The starting design is a 93-residue minibinder set against a Fusobacterium protein annotated as a phosphatidylinositol-4-phosphate 5-kinase, possibly just one domain of it.

Target: MKKIFIFILLFSFNTIYAFKTNKELTEYYQKIENKLTEEIHKIPKNIDKNEIKKEKKEFREGTPELTYYRKDGYLYAFDNKTDFLKAIFKLNSAGETEGPAITYYEDEKILSTLYLSPLGKQGYWTFYYRNGNIERKCPFYNDIENGIRETFYSNGKIREKISFKDDIENGRTILYYENGNIRESYFYKNGKKDGEVIKYYPNGKIALKGKLKNDIEDGSFEYYDENGNIEKKLIFKDGKILENK

Starting binder: MLLAYLFSLKRRRRTRRERQLFRRARRLLRRARRLYRQLRRTGGNGPNSAEIRRQIEQIAAQLGLPPDVTIEELLLYSIFLEEIFIDFSDDDD

Predicted complex (target, then binder):
């Protein structure tokens, strides 16, 4: 019972109960990010595709349409139709994916970087625009998205912060304008919007305050003009307007 | 069939139906990998192993994958499917 209870709670908070605080989880992600940064430089560069393809290919017909090769402790994945190198994965001594991985755009620019263990994705899975700027960072513990996902505009400015728990949106979400000001703030409970919602003008002043329950407007909604003066109030019940003030 | 269809869509702006199918495939892959990981934790001999295997096989069939698909293959499929999703950035709207 004790072991099952711990597993049930750890299954819901897989990483959190193994880590006593959110600080320890953040420190784990930083530790994995440091390992990725150090080890990713060891992934081969200037790939000679003909030398790779001299190896015994690992082939399974089906989807995706890729051909795999193993060489010198790495797994190489090539697109069958275009023959471009889609990805390189580090392998452990048992031949399993463990360590850094890089995926590529068709023009050989880096599309994403990640760290793998035999239990799946660990740390931040980082995606890049073709210009090299980060498009998003997704936090994983044992293949489960858990923590704050950050997304970015192509100019490098923050676009979204989304709280995930056990692969499901849970907690605060913040959307930003390109000027860095908050655009919208709201909460999720188990994948549904639930709690305070605040929307802002690009100048940083509040445009709307209200509350949602299970994705539905609930209670008082206050609307403001761009100067911060209240314009109107609406009262919602079950998503329907009860009162206009 | 589902994955084969989705991986064939590499050149054009996606329709609403294609985005819905993509989200379904993502959910199926994630669930299959969680079940496979659960199975590995027990060495394949836990009290629910037979039921977990059946669920993995059902998910594989829905994805158009063989019943003997490996967790490594599921991981690779999920990685490359997500890369396609970047091009499906659904809402500029």
């Amino acid at each position: 019972m004790k072991k099952i209870f711990i597993f049930i709670l750890l299954f819901s908070f897989n990483t959190i109960y193994a880590f006593k605080t959110n600080k320890e989880l953040t420190e784990y992600y930083q530790k994995i990010e440091n390992k990725l940064t150090e080890e990713i430089h060891k992934i081969p560069k200037n790939i000679d595709k003909n030398e790779i393809k001299k190896e015994k290919k690992e082939f399974r017909e089906g989807t995706p349409e890729l051909t795999y090769y193993r060489k010198d402790g790495y797994l190489y994945a090539f697109d069958n139709k275009t023959d471009f190198l889609k990805a390189i994965f580090k392998l452990n001594s048992a031949g399993e994916t463990e360590g850094p991985a890089i995926t590529y755009y068709e023009d050989e620019k880096i599309l994403s970087t990640l760290y793998l263990s035999p239990l799946g994705k660990q740390g931040y899975w980082t995606f890049y625009y073709r210009n090299g700027n980060i498009e998003r960072k997704c936090p994983f513990y044992n293949d489960i998205e858990n923590g704050i996902r950050e997304t970015f505009y192509s100019n490098g400015k923050i676009r979204e912060k989304i709280s995930f728990k056990d692969d499901i949106e849970n907690g605060r979400t913040i959307l930003y304008y390109e000027n860095g000001n908050i655009r919208e703030s709201y909460f999720y409970k188990n994948g549904k919007k639930d709690g305070e919602v605040i929307k802002y003008y690009p100048n940083g002043k509040i445009a709307l305050k209200g509350k949602l329950k299970n994705d539905i407007e609930d209670g008082s909604f206050e609307y403001y003009d761009e100067n911060g003066n209240i314009e109107k109030k609406l009262i919602f019940k079950d998503g329907k307007i009860l009162e206009n003030k | 069939m589902l994955l084969a269809y989705l991986f064939s869509l590499k050149r054009r702006r996606r329709t609403r139906r294609e985005r819905q199918l993509f989200r379904r495939a993502r959910r199926l892959l994630r669930r299959a990998r969680r079940l496979y990981r659960q199975l590995r934790r027990t060495g394949g001999n836990g009290p629910n192993s037979a039921e977990i295997r059946r669920q993995i096989e059902q998910i594989a069939a829905q994805l158009g994958l063989p019943p003997d698909v490996t967790i490594e293959e599921l991981l690779l499929y999920s990685i490359f499917l997500e890369e396609i999703f970047i091009d499906f950035s659904d809402d500029d709207d």

The binder lays its fourth helix across a sheet of target strands. Its L76, I79 and F80 meet nonpolar side chains, including the target's L66, F89, L114 and W125, while its E83 hydrogen-bonds to the target's T103. Arginines on helix 2 pair with the target's D143 and D167, and helix 1 touches a loop around the target's T63. Every structure and outcome here is computed, and none is measured.

## Mutant 1: F7W and R40E

The binder's F7, in helix 1, rests on the target's P64, and R40, in helix 2, grazes the target's E96. With F7W and R40E, computed binding holds level. Neither new residue keeps a steady contact, which suggests the old ones contribute little. The starting design remains the baseline.

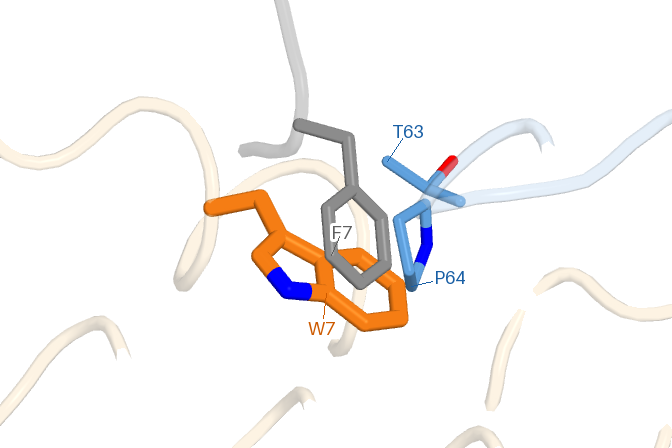
F7W beside the target's T63 and P64, with the old side chain in gray, the new one in orange and target residues in blue. In every panel, a dashed line is a polar contact in that particular model; a bond that most other predictions lack is treated as absent in the text.

## Mutant 2: L65I

L65I alters a binder loop residue with no lasting hold on the target. The mutant performs about like the baseline in silico and is not kept. I65 stays out of contact too, as might be expected of so similar a side chain.

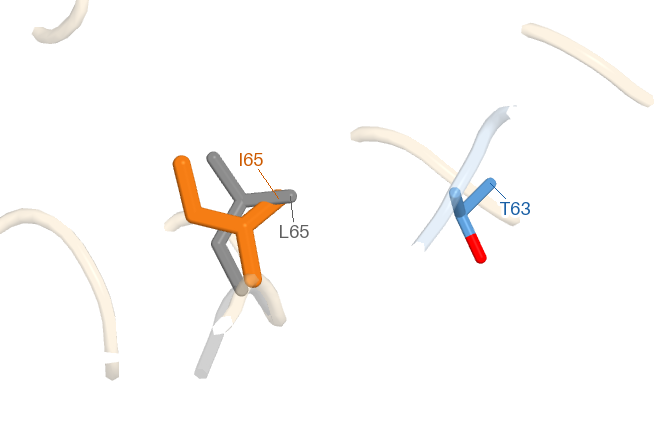
L65I near the target's T63, with the old binder overlaid on the new pose.

## Mutant 3: I79R

The binder's I79, in helix 4, sits against the target's F89, L114 and W125. I79R is predicted to impair binding severely. The model no longer places the binder with confidence, so there are no new contacts to read. Most likely this greasy patch cannot accommodate a long, charged side chain that needs water or a polar partner.

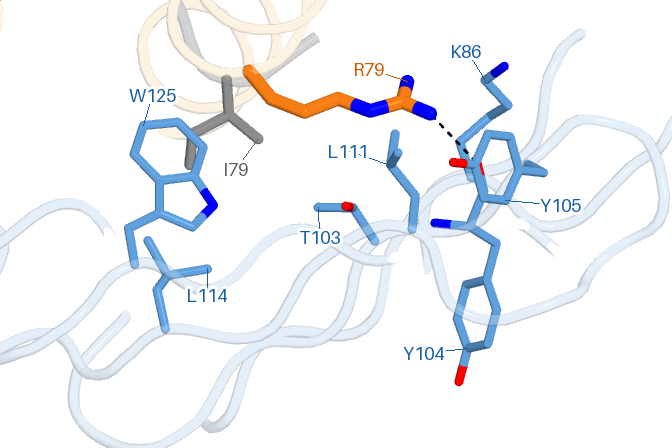
I79R with the target's T103, L111, L114 and W125.

## Mutant 4: F7D and R41N

F7D replaces the binder's ring on target P64, and R41N changes a helix 2 residue with no regular partner. Predicted binding is essentially unchanged, and the baseline stays. D7 touches the target's T63, N41 remains free, and the binder's E82 picks up a salt bridge to target R136. Position 7 seems to have no need for a ring.

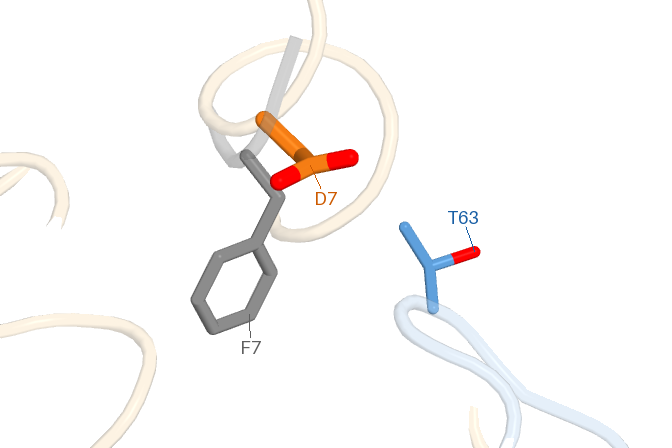
F7D near the target's T63, with the old binder overlaid on the new pose.

## Mutant 5: E83D and I84A

E83D shortens the helix 4 acid that hydrogen-bonds to target T103 and leans on target L111. I84A trims a neighbor with no stable target contact. Computed binding goes up, and both edits enter the baseline.

D83 keeps the same partners, but the pose shifts: the binder's F80 reaches target A77, and its E82 reaches target F127. Smaller side chains may let the helix settle against the sheet, though neither edit can be credited alone.

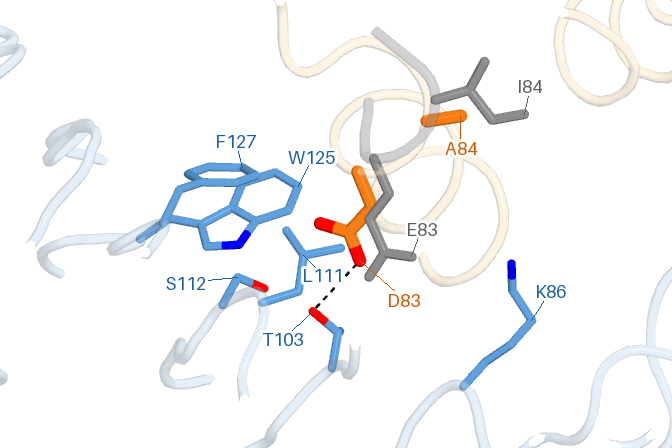
E83D and I84A with the target's T103, L111, W125 and F127.

## Mutant 6: L65D and P66D

In the binder loop before helix 4, L65 now brushes target T63, and P66 brushes target R60 and E61. With L65D and P66D, the design is less likely to bind, by the model.

D66 forms a salt bridge with target R60, but the binder's D68 loses its own. The pose moves, and despite new salt bridges elsewhere, binder I79 and F80 let go of target L114 and A77. The added charge pairs apparently do not repay the lost packing.

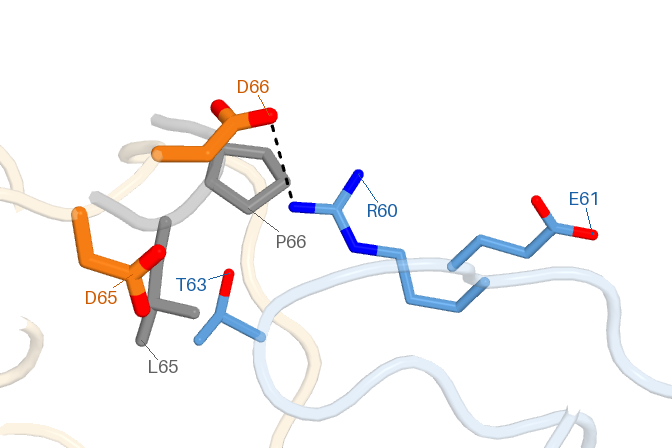
L65D and P66D by the target's R60, E61 and T63.

## Mutant 7: E73Y and F80L

E73Y removes a binder acid paired with target R60. F80L replaces the ring that lies among the target's L66, A77, K86, A87 and F89. The mutant underperforms in silico.

In a shifted pose, Y73 finds target L66, while L80 only skims target K86. Leucine probably covers too little of this broad patch, although the lost salt bridge could matter as well.

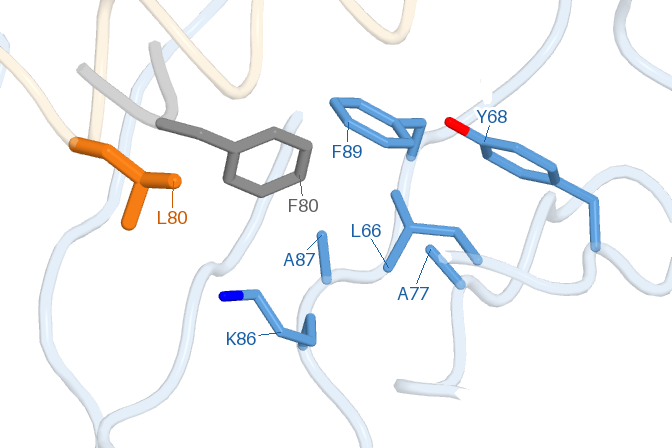
F80L amid the target's L66, A77, K86, A87 and F89.

## Mutant 8: D68L and E82L

The binder's D68 pairs with target R60, and its E82 lies on target W125 and F127. Making both leucine, D68L and E82L, is predicted to impair binding.

L68 has no steady partner. L82 keeps the aromatic contacts and adds a backbone hydrogen bond to target R136. But the binder moves, its I79 leaving target L114 and its F80 leaving target L66 and A77. Either acid may have helped hold helix 4 in place.

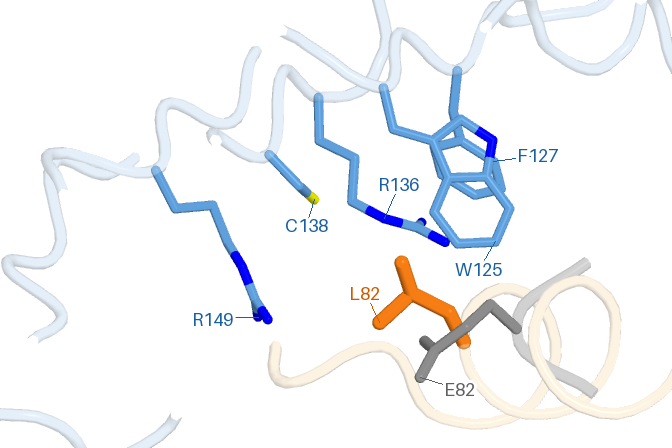
E82L with the target's W125, F127 and R136.

## Mutant 9: A4R and F80V

A4R changes a helix 1 residue that is clear of the target in the baseline, and F80V shrinks the binder's ring on the patch around target A87. Computed binding goes down.

R4 just reaches target G62 and T63, and V80 retains only target L66. As the pose shifts, binder D83 loses its hydrogen bond to target T103. Together with F80L, this points to a need for a large side chain at 80, though neither edit was tried alone.

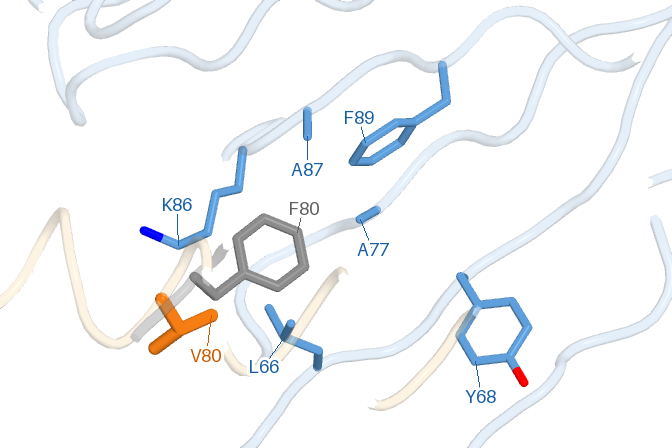
F80V amid the target's L66, A77, K86, A87 and F89.

## Mutant 10: R30E and L76Y

The binder's R30 forms a salt bridge with target D167, and its L76 nestles against target Y68 and F89. R30E and L76Y leave predicted binding about where it was, so neither is adopted.

E30 loses the bridge, while Y76 keeps the leucine's partners and adds the target's L75. There appears to be room for a ring at 76, though a gain there could be masking a loss at 30.

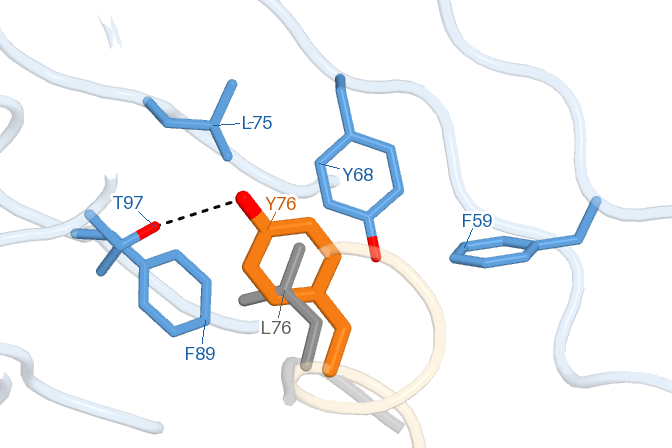
L76Y with the target's Y68, L75 and F89.

## Mutant 11: I79V and F88V

I79V trims the binder residue touching target F89, L114, L116 and W125. F88V removes a binder loop ring from target Y105 and Y129. The mutant ties with the baseline in silico and is set aside.

V79 holds only target W125, and V88 has no lasting contact. The contacts do not explain why this costs so little, but position 79 seems to tolerate a smaller nonpolar residue far better than arginine.

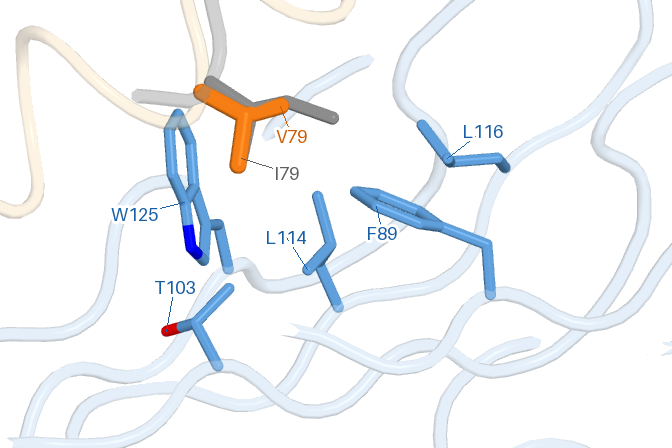
I79V with the target's F89, L114, L116 and W125.

## Mutant 12: R33K and R37L

On helix 2, R33 pairs with target D143, and R37 rests on target L119. With R33K and R37L, the design is about as likely to bind, by the model, and the baseline stands.

K33 preserves the salt bridge, though near the like charge of target K121, and L37 moves to target P118. The shifted pose gains salt bridges along helix 2 and loses packing at binder I79 and F80, changes that may cancel.

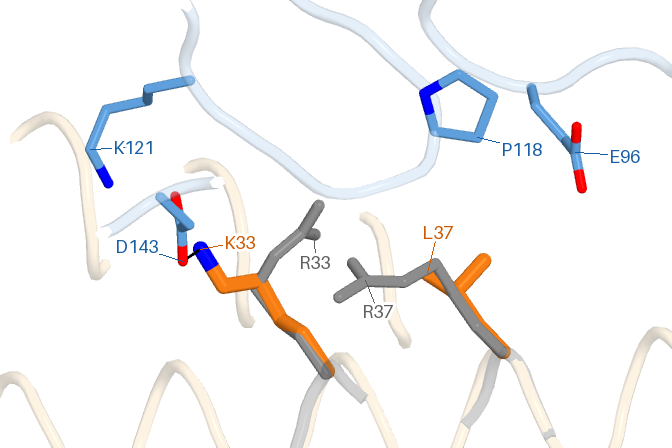
R33K and R37L near the target's P118, K121 and D143, with the old binder overlaid on the new pose.

## Mutant 13: E72R

The binder's E72, early in helix 4, hydrogen-bonds to the backbone of target T97. Reversing its charge with E72R is predicted to improve binding, and this becomes the baseline.

R72 forms a salt bridge with target E58, hydrogen-bonds to the backbone of target G95 and lies along T97. The binder's L75 also gains target G120. Arginine's reach and hydrogen-bond donors seem to suit these loops well enough to outweigh the positive charge of nearby target R70.

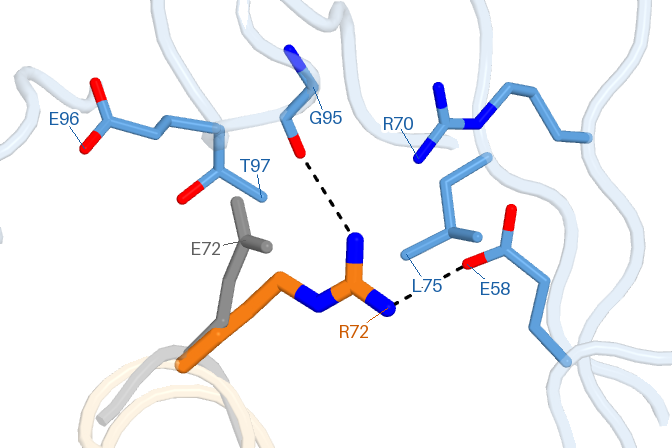
E72R with the target's E58, R70, G95 and T97.

## Mutant 14: L76M

L76M puts a more flexible side chain where the binder meets target Y68 and F89. Computed binding scarcely moves, and leucine stays. M76 keeps target F89 and trades Y68 for G62. Like tyrosine earlier, it suggests that this position accepts several hydrophobic shapes.

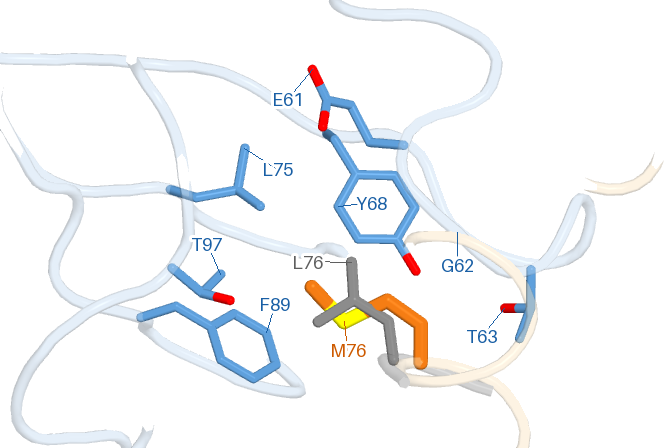
L76M with the target's G62, Y68 and F89.

## Mutant 15: E82F

E82F places a ring where the binder's glutamate lies on target W125 and F127. The mutant underperforms the baseline in silico.

F82 keeps both partners and adds target C138 and F140. However, the pose shifts and binder D83 loses its hydrogen bond to target T103. The ring may win local packing by pulling the helix out of position. With E82L also part of a predicted decline, glutamate looks the better fit, perhaps helped by the nearby target R136.

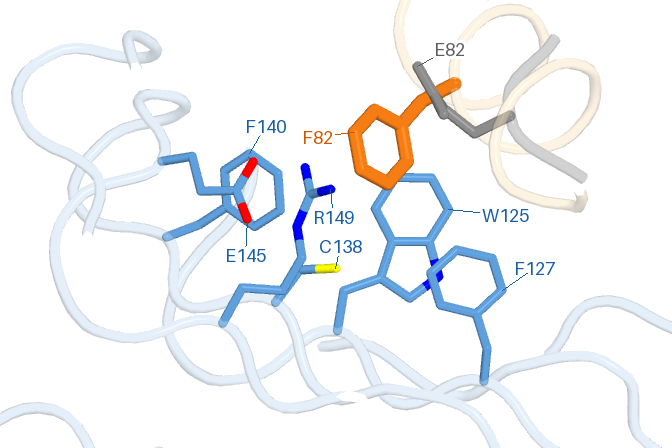
E82F with the target's W125, F127, C138 and F140.

## Mutant 16: L75R and I79L

The binder's L75 sits against target G120, and its I79 against target L114, L116 and W125. With L75R and I79L, computed binding goes down sharply.

R75 touches target P118 and hydrogen-bonds to its backbone. L79 still finds nonpolar partners in target F89, L114 and W125. A charge without a salt bridge beside this hydrophobic patch is the likelier culprit, but leucine's different branching cannot be ruled out.

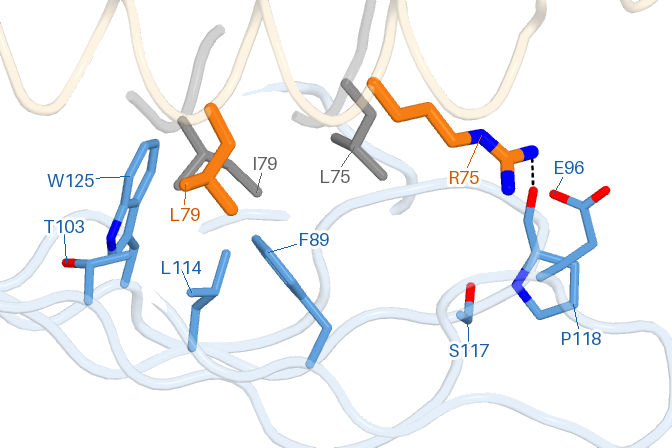
L75R and I79L with the target's F89, L114, P118 and W125.

## Mutant 17: R37K

The binder's R37 now only brushes target D143. R37K makes no clear difference to predicted binding and is not carried forward. K37 hydrogen-bonds to the backbone of target N142, probably an even trade at the edge of the interface.

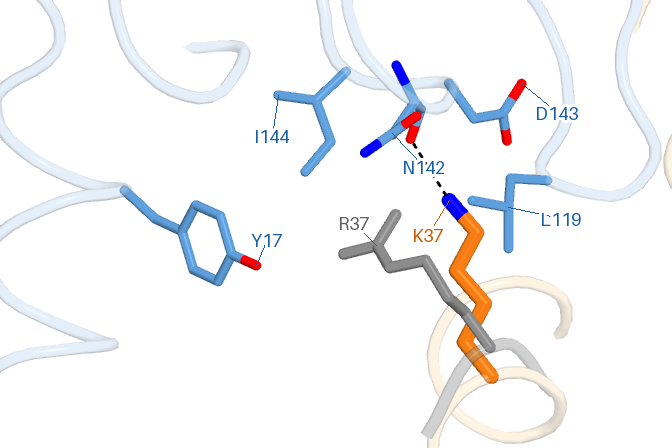
R37K near the target's N142 and D143.

## Mutant 18: R13T and I71Y

R13T edits a binder loop and I71Y edits helix 4, where neither old residue has a steady target contact. The mutant outperforms the baseline in silico, and both edits are kept.

T13 remains out of contact, while Y71 lies against target L119 and hydrogen-bonds to its backbone. Tyrosine can plausibly span a gap that isoleucine cannot, making it the likelier source of the gain, although it was not tested alone.

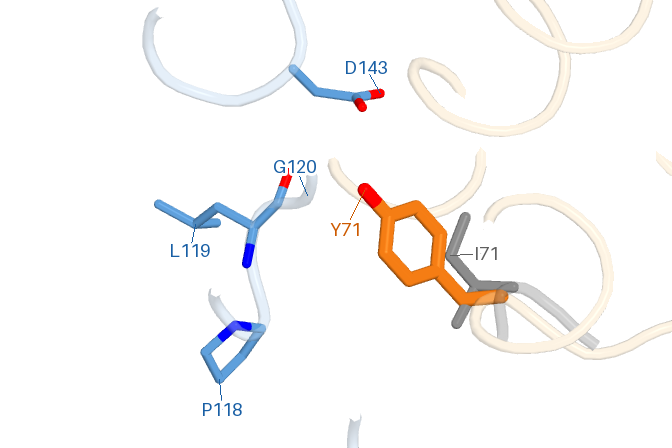
I71Y with the target's P118, L119 and G120.

## What this target wants

The best design is mutant 18, which carries R13T, I71Y, E72R, E83D and I84A. It is predicted to bind far better than the starting design, with a confidently modelled interface.

Final binder: MLLAYLFSLKRRTRTRRERQLFRRARRLLRRARRLYRQLRRTGGNGPNSAEIRRQIEQIAAQLGLPPDVTYRELLLYSIFLEDAFIDFSDDDD

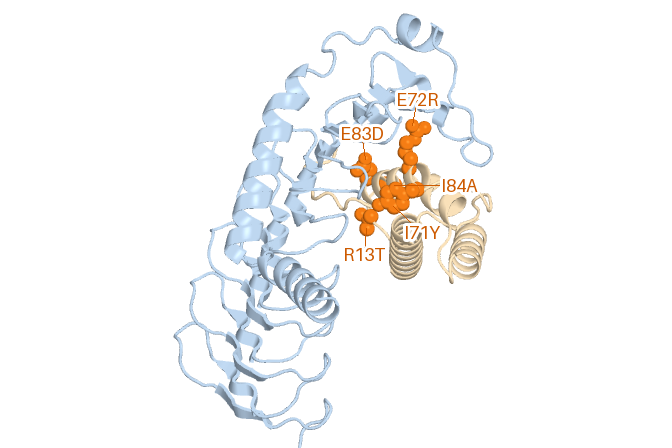
The final complex, with the target in pale blue, the binder in pale orange and side chains that differ from the start as orange spheres.

The predictions favor an interface carried by binder helix 4, with a nonpolar center: a large ring at 80 over target L66, A87 and F89, an aliphatic residue at 79 against target W125, leucine at 75, and a hydrophobic residue of less specific shape at 76.

Around that center, they favor side chains with polar ends. Arginine at 72 reaches target E58, tyrosine at 71 meets target L119, and aspartate at 83, introduced with alanine at 84, bonds to target T103. Glutamate is preferred at 82, and the acids at 68 and 73 that pair with target R60 look worth keeping. Helix 2 offers positive charges to target D143 and D167, but appears tolerant of substitution, as does binder position 7.

The predictions argue against arginine at 79 and probably at 75, a smaller residue at 80, a greasy one at 82, and paired acids at 65 and 66. They also caution against adding contacts that pull helix 4 away from its packing on the sheet or its hydrogen bond to target T103.